Side-chain swaps in a minibinder designed against the urease accessory protein UreE

The target was the urease accessory protein UreE from Alphaproteobacteria, possibly a single domain of it.

Target sequence: MAERPTARILHRAGTWSGAYDLATLTYEERFLRRKMLTTVHDEAFLADLPETVSLGHGDALELTDGRLIEVIAAEEPLYEITGENLTRLAWHIGNRHMPCQIEPGRLLIQRDHVIRDMLERLGASLRDVQEPFTPEGGAYGHGRTHSHAH

Starting binder sequence: MSEEEREHLIERIVKYINQLRDDVERALEWAAREIEAIREDESLSEEEKREAIEETIERAIRIIKVYIGLYLRKIISILKKLEELEREQ

Predicted complex (target, then binder):
Amino acid sequence: MAERPTARILHRAGTWSGAYDLATLTYEERFLRRKMLTTVHDEAFLADLPETVSLGHGDALELTDGRLIEVIAAEEPLYEITGENLTRLAWHIGNRHMPCQIEPGRLLIQRDHVIRDMLERLGASLRDVQEPFTPEGGAYGHGRTHSHAH
Amino acid sequence: MSEEEREHLIERIVKYINQLRDDVERALEWAAREIEAIREDESLSEEEKREAIEETIERAIRIIKVYIGLYLRKIISILKKLEELEREQ
């Protein structure tokens, strides 16, 4: 039996073409270094990257045989947040180290009842939605920080 | 309220239509580039070129079907929610 298909190379969105298959991954599932993943055709492959990364919607993982698996942000449970002062609401969300997607006229966060209560007390309206989650991020993306070493 | 929810859902449908269009365009652009590269590859016999072009087309069709299925499922789910909102009025 041939070795399990393995991806060791990440291509960022816009830098690749020619997808062979897709993997739909939630926000938490896109934060990885070494993990078994399944394509939309139920084909398993191992992501085995040189370092822990956050995969983005539209990135591709390159299998050792050259085939590309495109990463698609899965729909997942979120709160849609609206209100008069989204900037202040986003500040409070960031202060609690929660990832936040910022759009004109709304914010999206993962569901948390304690945070919901806080935001409602601050005047926010929250709705349950199922949408892809692509929060503000980068090297300092809050909520993904590991405990510091001893 | 329900009018805001309806507008939000319609915006999501448009977003998925645009994403589907973009994904299909990328797949077609890739296939066209691959076919041109195959045509120009002097190391391939005419039969090898034909087989490679067929494989390229089949791969493009395969991934386009995947994109269509993915986004249509999302859109259909939204249409069901819109139908439910209309019945509640």
């Amino acid at each position: 039996m041939a070795e399990r298909p393995t991806a060791r190379i990440l291509h960022r969105a816009g830098t690749w073409s020619g997808a062979y298959d897709l993997a739909t991954l939630t926000y938490e599932e896109r934060f990885l270094r070494r993990k078994m993943l399944t394509t939309v055709h139920d084909e398993a492959f191992l992501a085995d990257l040189p370092e822990t990364v956050s995969l983005g919607h539209g990135d591709a993982l390159e299998l050792t045989d050259g085939r590309l698996i495109e990463v698609i942000a899965a729909e997942e449970p979120l709160y849609e947040i609206t209100g008069e002062n989204l900037t202040r609401l986003a500040w409070h969300i960031g202060n609690r180290h929660m990832p936040c997607q910022i759009e004109p006229g709304r914010l999206l966060i993962q569901r948390d009842h304690v945070i919901r209560d806080m935001l409602e007390r601050l005047g926010a309206s929250l709705r349950d939605v199922q949408e892809p989650f692509t929060p503000e991020g980068g090297a300092y993306g809050h909520g993904r920080t590991h405990s510091h070493a001893h | 309220m329900s009018e805001e929810e309806r507008e939000h859902l319609i915006e999501r449908i448009v977003k998925y239509i645009n994403q589907l269009r973009d994904d299909v365009e990328r797949a077609l652009e890739w296939a066209a580039r691959e076919i041109e590269a195959i045509r120009e590859d002097e190391s391939l016999s005419e039969e090898e070129k034909r087989e490679a072009i067929e494989e390229t087309i089949e791969r493009a069709i395969r991934i386009i079907k995947v994109y269509i299925g993915l986004y249509l499922r999302k859109i259909i789910s939204i249409l069901k929610k819109l139908e439910e909102l209309e019945r509640e009025q």

All structures and effects described here were computed, not measured, with each effect obtained by comparing predicted interfaces.

(1) The A27Q mutant had a higher predicted affinity than the starting design. Ala27, in the binder's first helix, had made no stable contact, whereas glutamine reached the backbone of target Ala19 and hydrogen-bonded to it. A longer side chain ending in an amide probably suited this position because it could engage a loop that a methyl group could not reach. Elsewhere, binder Arg12 gained a salt bridge with target Glu131, and binder Arg26 came to rest against target Ser17. This mutant became the current lead.

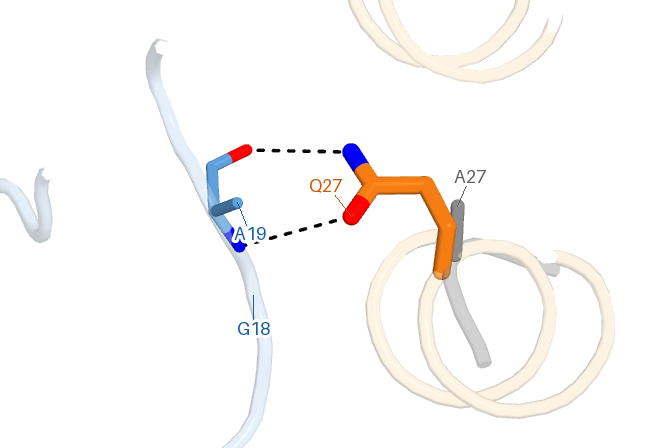
The A27Q swap beside target Gly18 and Ala19, with the old side chain in gray, the new one in orange and the target's residues in blue. Each close-up shows one of several predicted models, with close polar atoms joined by dashes; the text goes by what most predictions agree on, which may be fewer bonds.

(2) With R12I+R26K, the modelled interface deteriorated, and the lead was kept. Both swaps lay in the first helix. Arg12 had formed salt bridges with target Glu80 and Glu131 while lying against Arg106, despite their shared charge; isoleucine touched only Pro104. Lysine at position 26 kept the positive charge but lost the contact with target Ser17, and binder Arg33 lost its hydrogen bond to that serine. New polar contacts from binder Arg59 to target Tyr20, Asp21 and Glu43 evidently did not compensate. The loss of either arginine could have been responsible.

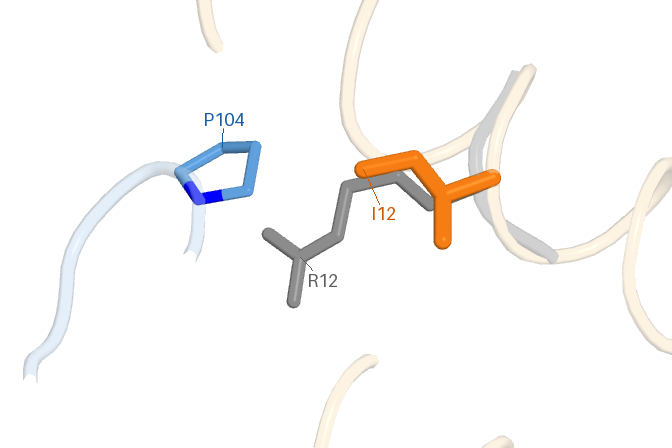
The R12I swap near target Pro104, with the old binder superimposed on the new pose.

(3) K15Q+K81E was predicted to be deleterious and was not carried forward. Position 15, in the first helix, made no lasting contact as either lysine or glutamine. In the second helix, Lys81 had paired with target Glu80 while sitting near the positive Arg127. Glutamate reversed this arrangement, forming a salt bridge with Arg127 and giving up the one with Glu80. Removing a like-charge pairing might have been expected to help, so the contacts did not readily explain the result, and an indirect effect of K15Q remained possible.

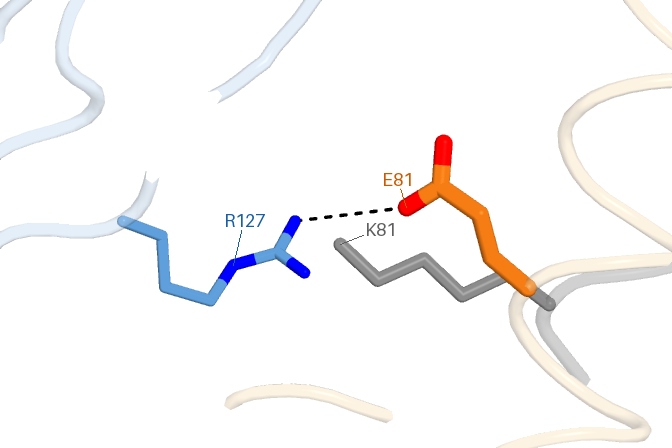
The K81E swap beside target Arg127, with the old binder overlaid on the new pose.

(4) Predicted affinity was much lower for H8L+Y67N, which was discarded. The mutant could not be placed reliably on the target, so its new contacts were unknown. In the lead, His8 of the first helix had rested on the target loop at Pro104 and Gly105, while Tyr67 of the second helix had lain against target Leu22 and Glu70 and hydrogen-bonded to the latter. Asparagine is probably too short and polar to do both jobs, although its effect could not be separated from that of H8L.

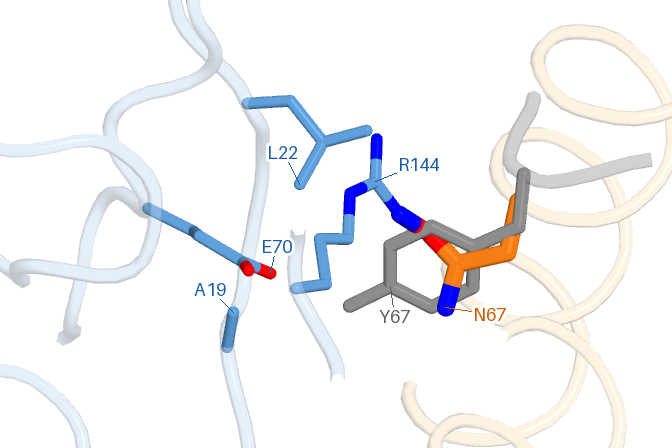
The Y67N swap with target Ala19, Leu22, Glu70 and Arg144.

(5) The single swap H8E lowered predicted affinity relative to the lead, which stayed in place. Glutamate still touched target Pro104 but no longer covered Gly105. The salt bridge from binder Arg12 to target Glu131 disappeared, as did the contact between binder Leu70 and target Ile72, although binder Arg59 gained polar contacts with target Tyr20 and Asp21. The flat histidine ring seemed to fit this proline-glycine loop better than a flexible, charged side chain.

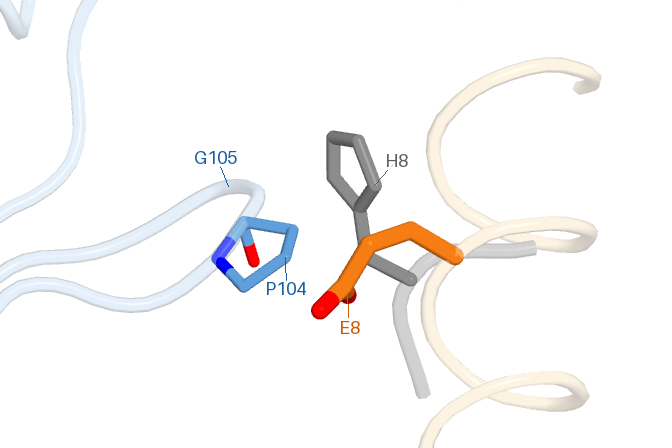
The H8E swap next to target Pro104 and Gly105.

(6) I63L caused the modelled interface to deteriorate and was not retained. Ile63, in the second helix, had sat against target Asp21 and Leu22. Leucine kept these neighbours and added Ala19 and Tyr20, while binder Arg26 lost its contact with target Ser17. Touching more of the target was therefore not enough. Since the two side chains are isomers, shape was the likely cause: leucine branches farther from the backbone and may have altered how the helix sat on the target strand.

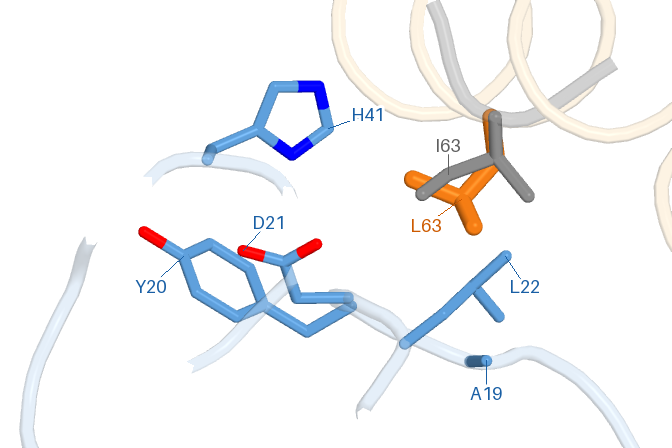
The I63L swap among target Ala19, Tyr20, Asp21, Leu22 and His41.

(7) For R26M+Y67W, predicted affinity fell steeply, no dependable binding arrangement emerged, and the lead was unchanged. Methionine removed the charge and hydrogen-bonding groups of Arg26, which had lain against target Ser17. Tryptophan kept position 67 aromatic, but it is bulkier than tyrosine and lacks the hydroxyl suited to target Glu70. Crowding beside target Leu22 was a plausible cause, though either swap could have disrupted the complex.

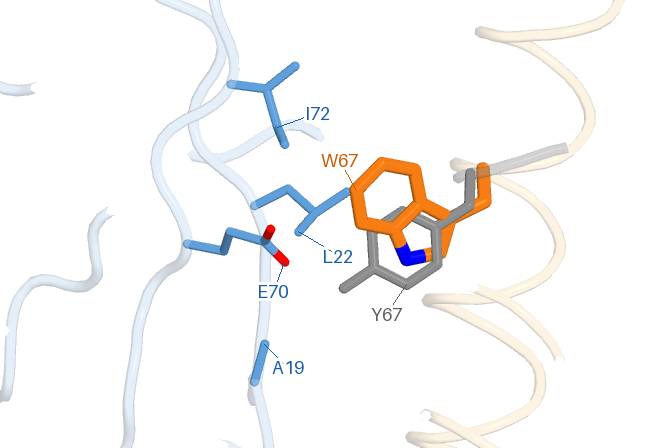
The Y67W swap with target Ala19, Leu22, Glu70 and Ile72.

(8) The neighbouring first-helix swaps E11G+R12N were predicted to be deleterious and were set aside. Glu11 had only grazed target Pro104, and glycine made no stable contact. Asparagine preserved neither the salt bridges of Arg12 with target Glu80 and Glu131 nor its contact with Arg106. Binder Lys81 also lost its pairing with Glu80. The loss of these charge pairs offered one explanation, and the tendency of glycine to destabilize helices offered another.

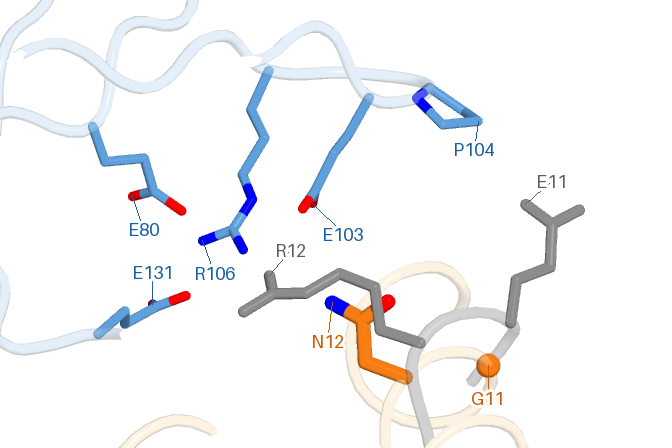
The R12N and E11G swaps near target Glu80, Glu103, Pro104, Arg106 and Glu131.

(9) The modelled interface deteriorated severely with W30Q+I63L, and the mutant was dropped. Its position on the target was too uncertain for contacts to be assigned. In the lead, Trp30 of the first helix had covered target Gly18, and Ile63 had met Asp21 and Leu22. Because I63L alone had cost less, the removal of tryptophan probably added to the damage. Glycine leaves the backbone exposed, providing a surface that a broad indole ring can cover better than glutamine.

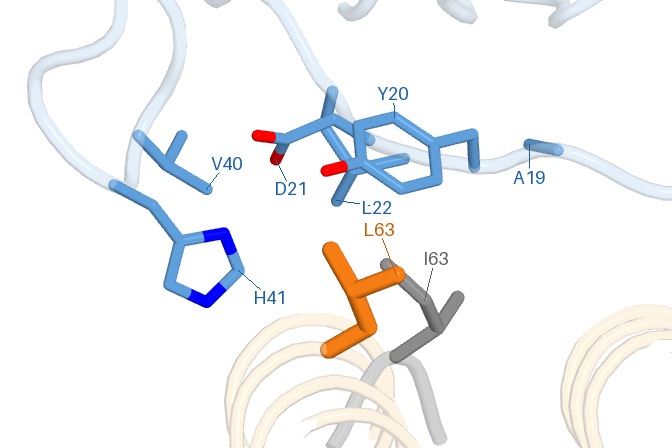
The I63L swap with target Ala19, Tyr20, Asp21, Leu22, Val40 and His41.

(10) R59N+R62T gave a much lower predicted affinity than the lead and was rejected. These second-helix arginines had rested on target Tyr20 and His41, respectively. Asn59 merely brushed those rings, while Thr62 kept a contact with His41, and binder Arg26 again lost target Ser17. Arginine can lay both its long chain and its flat guanidinium group against a ring, so shortening the two side chains probably left this patch poorly covered. Their separate contributions were not resolved.

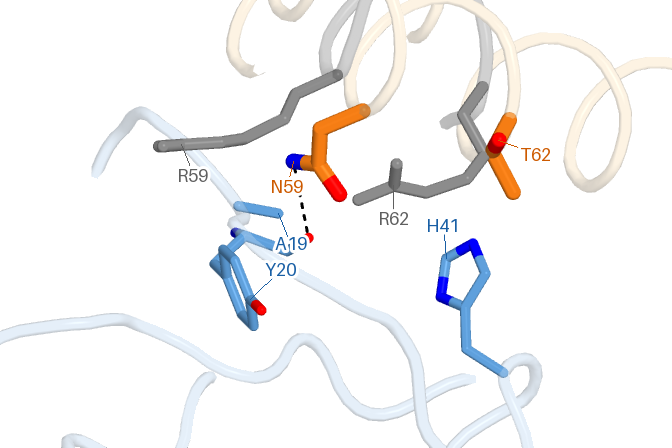
The R62T and R59N swaps near target Ala19, Tyr20 and His41.

(11) Predicted affinity was lower after the conservative swap Y67F, so tyrosine was kept. Phenylalanine still lay against target Leu22 but lost both the packing and the hydrogen bond with Glu70, and binder Leu70 no longer met target Ile72. Only a hydroxyl group had been removed, which suggested that the position needed a hydrogen-bond donor for the carboxylate as well as a ring for the leucine.

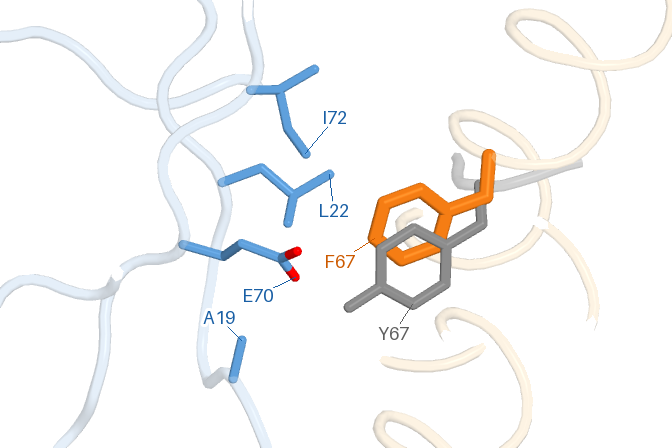
The Y67F swap beside target Ala19, Leu22, Glu70 and Ile72.

(12) With I63V+K81R, the modelled interface improved. Valine retained target Leu22 and exchanged Asp21 for Ala19 and Tyr20. Like isoleucine, and unlike leucine, it branches close to the backbone, which may have suited this site. Arg81 gave up the salt bridge of Lys81 with target Glu80 and lay against Arg127; guanidinium groups can stack despite their like charges. Binder Arg12 also lost its salt bridge with target Glu131. Neither swap could be credited alone, and both were carried forward with A27Q as the current lead.

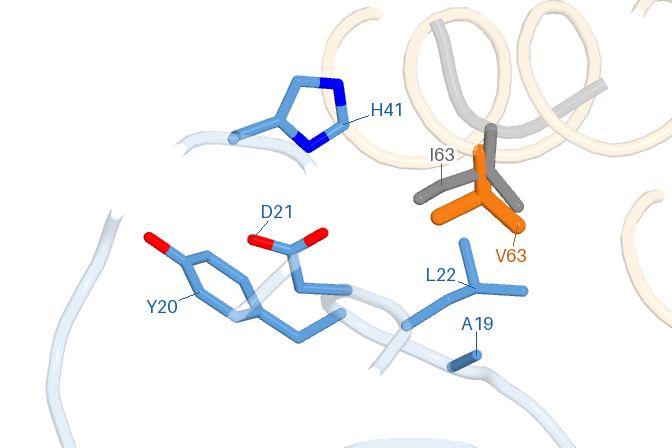
The I63V swap among target Ala19, Tyr20, Asp21, Leu22 and His41.

(13) H8Q+Y67K had a lower predicted affinity than this new lead and was not adopted. Glutamine made only glancing contact with target Pro104 and Gly105, where the histidine ring had rested. Lys67 still touched target Leu22 and replaced the hydrogen bond to Glu70 with a salt bridge. That charge pair was not sufficient to offset the combined changes, perhaps because flexible chains covered the target less well than the rings they replaced.

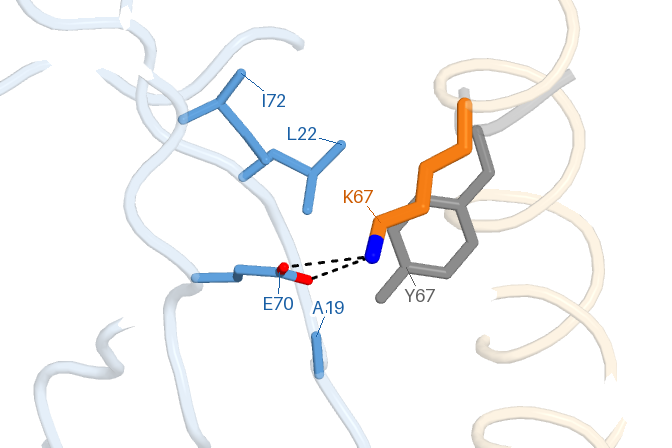
The Y67K swap with target Ala19, Leu22, Glu70 and Ile72.

(14) The combination H8Q+R62K was predicted to be deleterious, leaving the lead as it was. Gln8 again scarcely reached target Pro104 and Gly105. Arg62 had hydrogen-bonded to target Tyr20 and His41 and formed salt bridges with Asp21 and Glu43; lysine kept only the packing against His41 and added a hydrogen bond to the Val40 backbone. The binder shifted, bringing its Trp30 onto target Ala19 and Tyr20 but separating its Val63, Leu70 and Arg81 from target Ala19, Ile72 and Arg127, respectively. Lysine probably could not serve as many partners as arginine, although H8Q may have contributed.

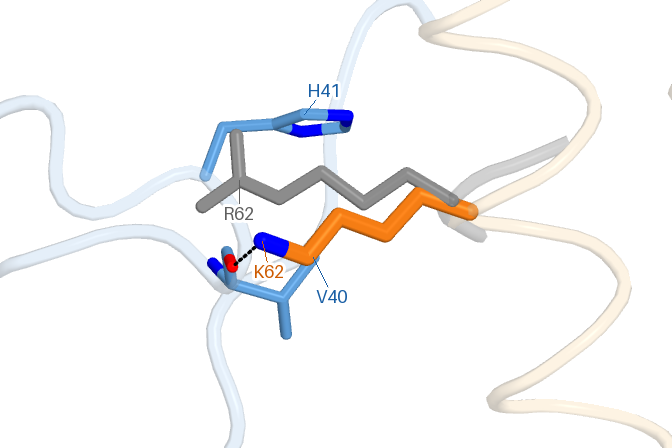
The R62K swap beside target Val40 and His41, with the old binder superimposed on the new pose.

(15) R12Q alone reduced predicted affinity sharply and was discarded. In the current lead, Arg12 lay against target Arg106 without a stable salt bridge. Glutamine made no lasting contact, and binder Arg81 lost its packing against target Arg127. As with isoleucine and asparagine earlier, the shorter replacement failed to engage Arg106, suggesting that the reach and flat tip of arginine outweighed the charge repulsion. The lost contacts did not fully account for the size of the drop.

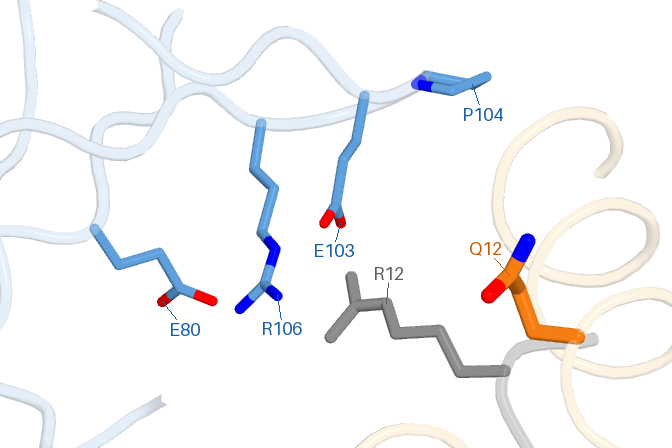
The R12Q swap near target Glu80, Glu103, Pro104 and Arg106.

(16) R59Y+V66F, both in the second helix, was predicted to be beneficial. Tyr59 took over the contact of arginine with target Tyr20. Val66 had touched target Leu22 and Val40, and phenylalanine extended this to Thr24 and Ile72, plausibly filling a largely nonpolar patch more completely. Binder Arg26 gained contact with target Trp16 and a hydrogen bond to the Ser17 backbone, while binder Arg62 exchanged its hydrogen bond to target His41 for one to the Tyr20 backbone. Binder Val63 and Lys74 lost contact with target Ala19 and Pro132, respectively. The two swaps entered the current lead together, with the credit undivided.

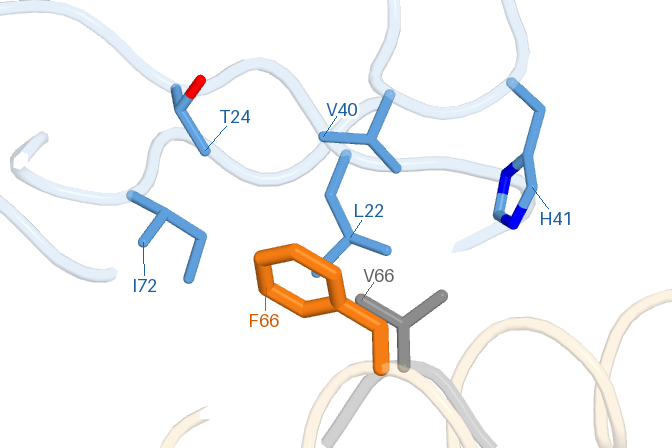
The V66F swap among target Leu22, Thr24, Val40, His41 and Ile72.

(17) Predicted affinity was essentially unchanged by S77N, and the lead was retained. Neither serine nor asparagine at this second-helix position made a persistent contact with the target, so exchanging one small polar side chain for another presumably left the interface undisturbed.

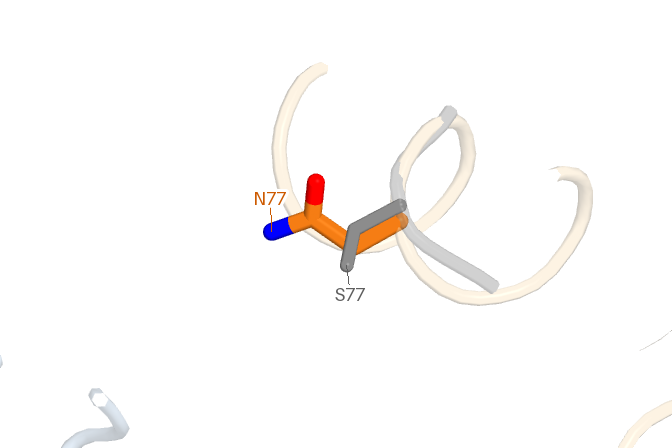
The S77N swap, with no target residue close enough to be drawn.

(18) M1S+K65E was predicted to be roughly neutral and was not carried forward. Position 1 lay in the binder's N-terminal loop and position 65 in its second helix, and neither engaged the target before or after. Even a charge reversal immediately beside Phe66 was tolerated, probably because neighbouring residues in a helix point in different directions.

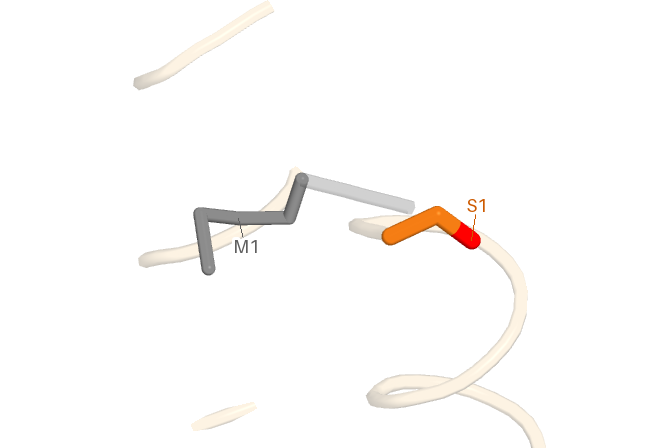
The M1S swap, with the old binder overlaid on the new pose and no target residue close enough to be drawn.

(19) Under F66L, the modelled interface deteriorated greatly, and phenylalanine was kept. Leucine retained target Leu22 and Val40 and added His41, but lost Thr24 and Ile72. The contacts of binder Arg26 with target Trp16 and the Ser17 backbone also vanished, as did the hydrogen bond from binder Arg62 to the target Tyr20 backbone. All of these had appeared with R59Y+V66F. This single swap suggested that hydrophobicity alone was insufficient, and that the larger ring both spanned the patch and helped to position the two helices.

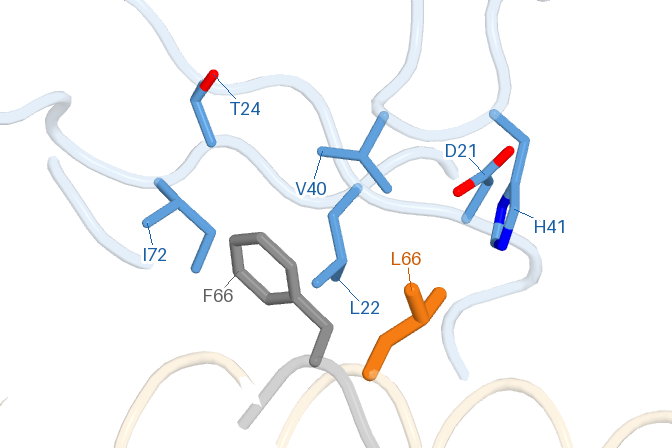
The F66L swap with target Asp21, Leu22, Thr24, Val40, His41 and Ile72.

The best design overall was mutant 16, which carried A27Q+R59Y+I63V+V66F+K81R. Its interface was modelled with confidence, and its predicted affinity was far higher than that of the starting design.

Final binder sequence: MSEEEREHLIERIVKYINQLRDDVERQLEWAAREIEAIREDESLSEEEKREAIEETIEYAIRVIKFYIGLYLRKIISILKRLEELEREQ

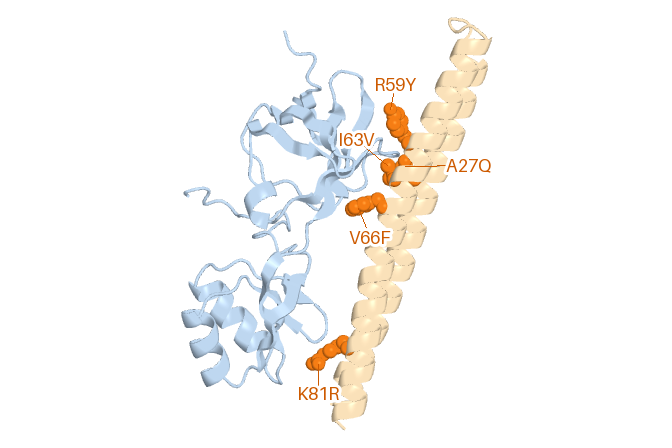
The whole final complex, with the target in pale blue, the binder in pale orange and the side chains that differ from the start as orange spheres.

Taken together, the predictions favoured a binder whose second helix covered the target surface around Leu22. At binder position 66 they preferred a phenylalanine ring spanning target Leu22, Thr24, Val40 and Ile72, and at 67 a tyrosine that both touched Leu22 and donated a hydrogen bond to Glu70. Position 63 suited valine or isoleucine rather than leucine. Less certainly, because the swaps came in pairs, they favoured a large side chain at 59 against target Tyr20, and arginine at 62 among target Tyr20, Asp21, His41 and Glu43.

On the first helix, the predictions favoured glutamine at 27 for the backbone of target Ala19, probably supported by binder Trp30 over target Gly18 and binder Arg26 beside target Trp16, Ser17 and Glu70. They also preferred histidine at 8 on target Pro104 and Gly105, and arginine at 12 against target Arg106, with arginine at 81 accommodated beside target Arg127. Binder positions 1, 65 and 77 tolerated the swaps tried. The changes to avoid, on these predictions, were shrinking the ring at 66, removing the hydroxyl at 67, shortening the interface arginines to small side chains, and introducing acidic residues at 8 or possibly 81, even where a new salt bridge looked attractive.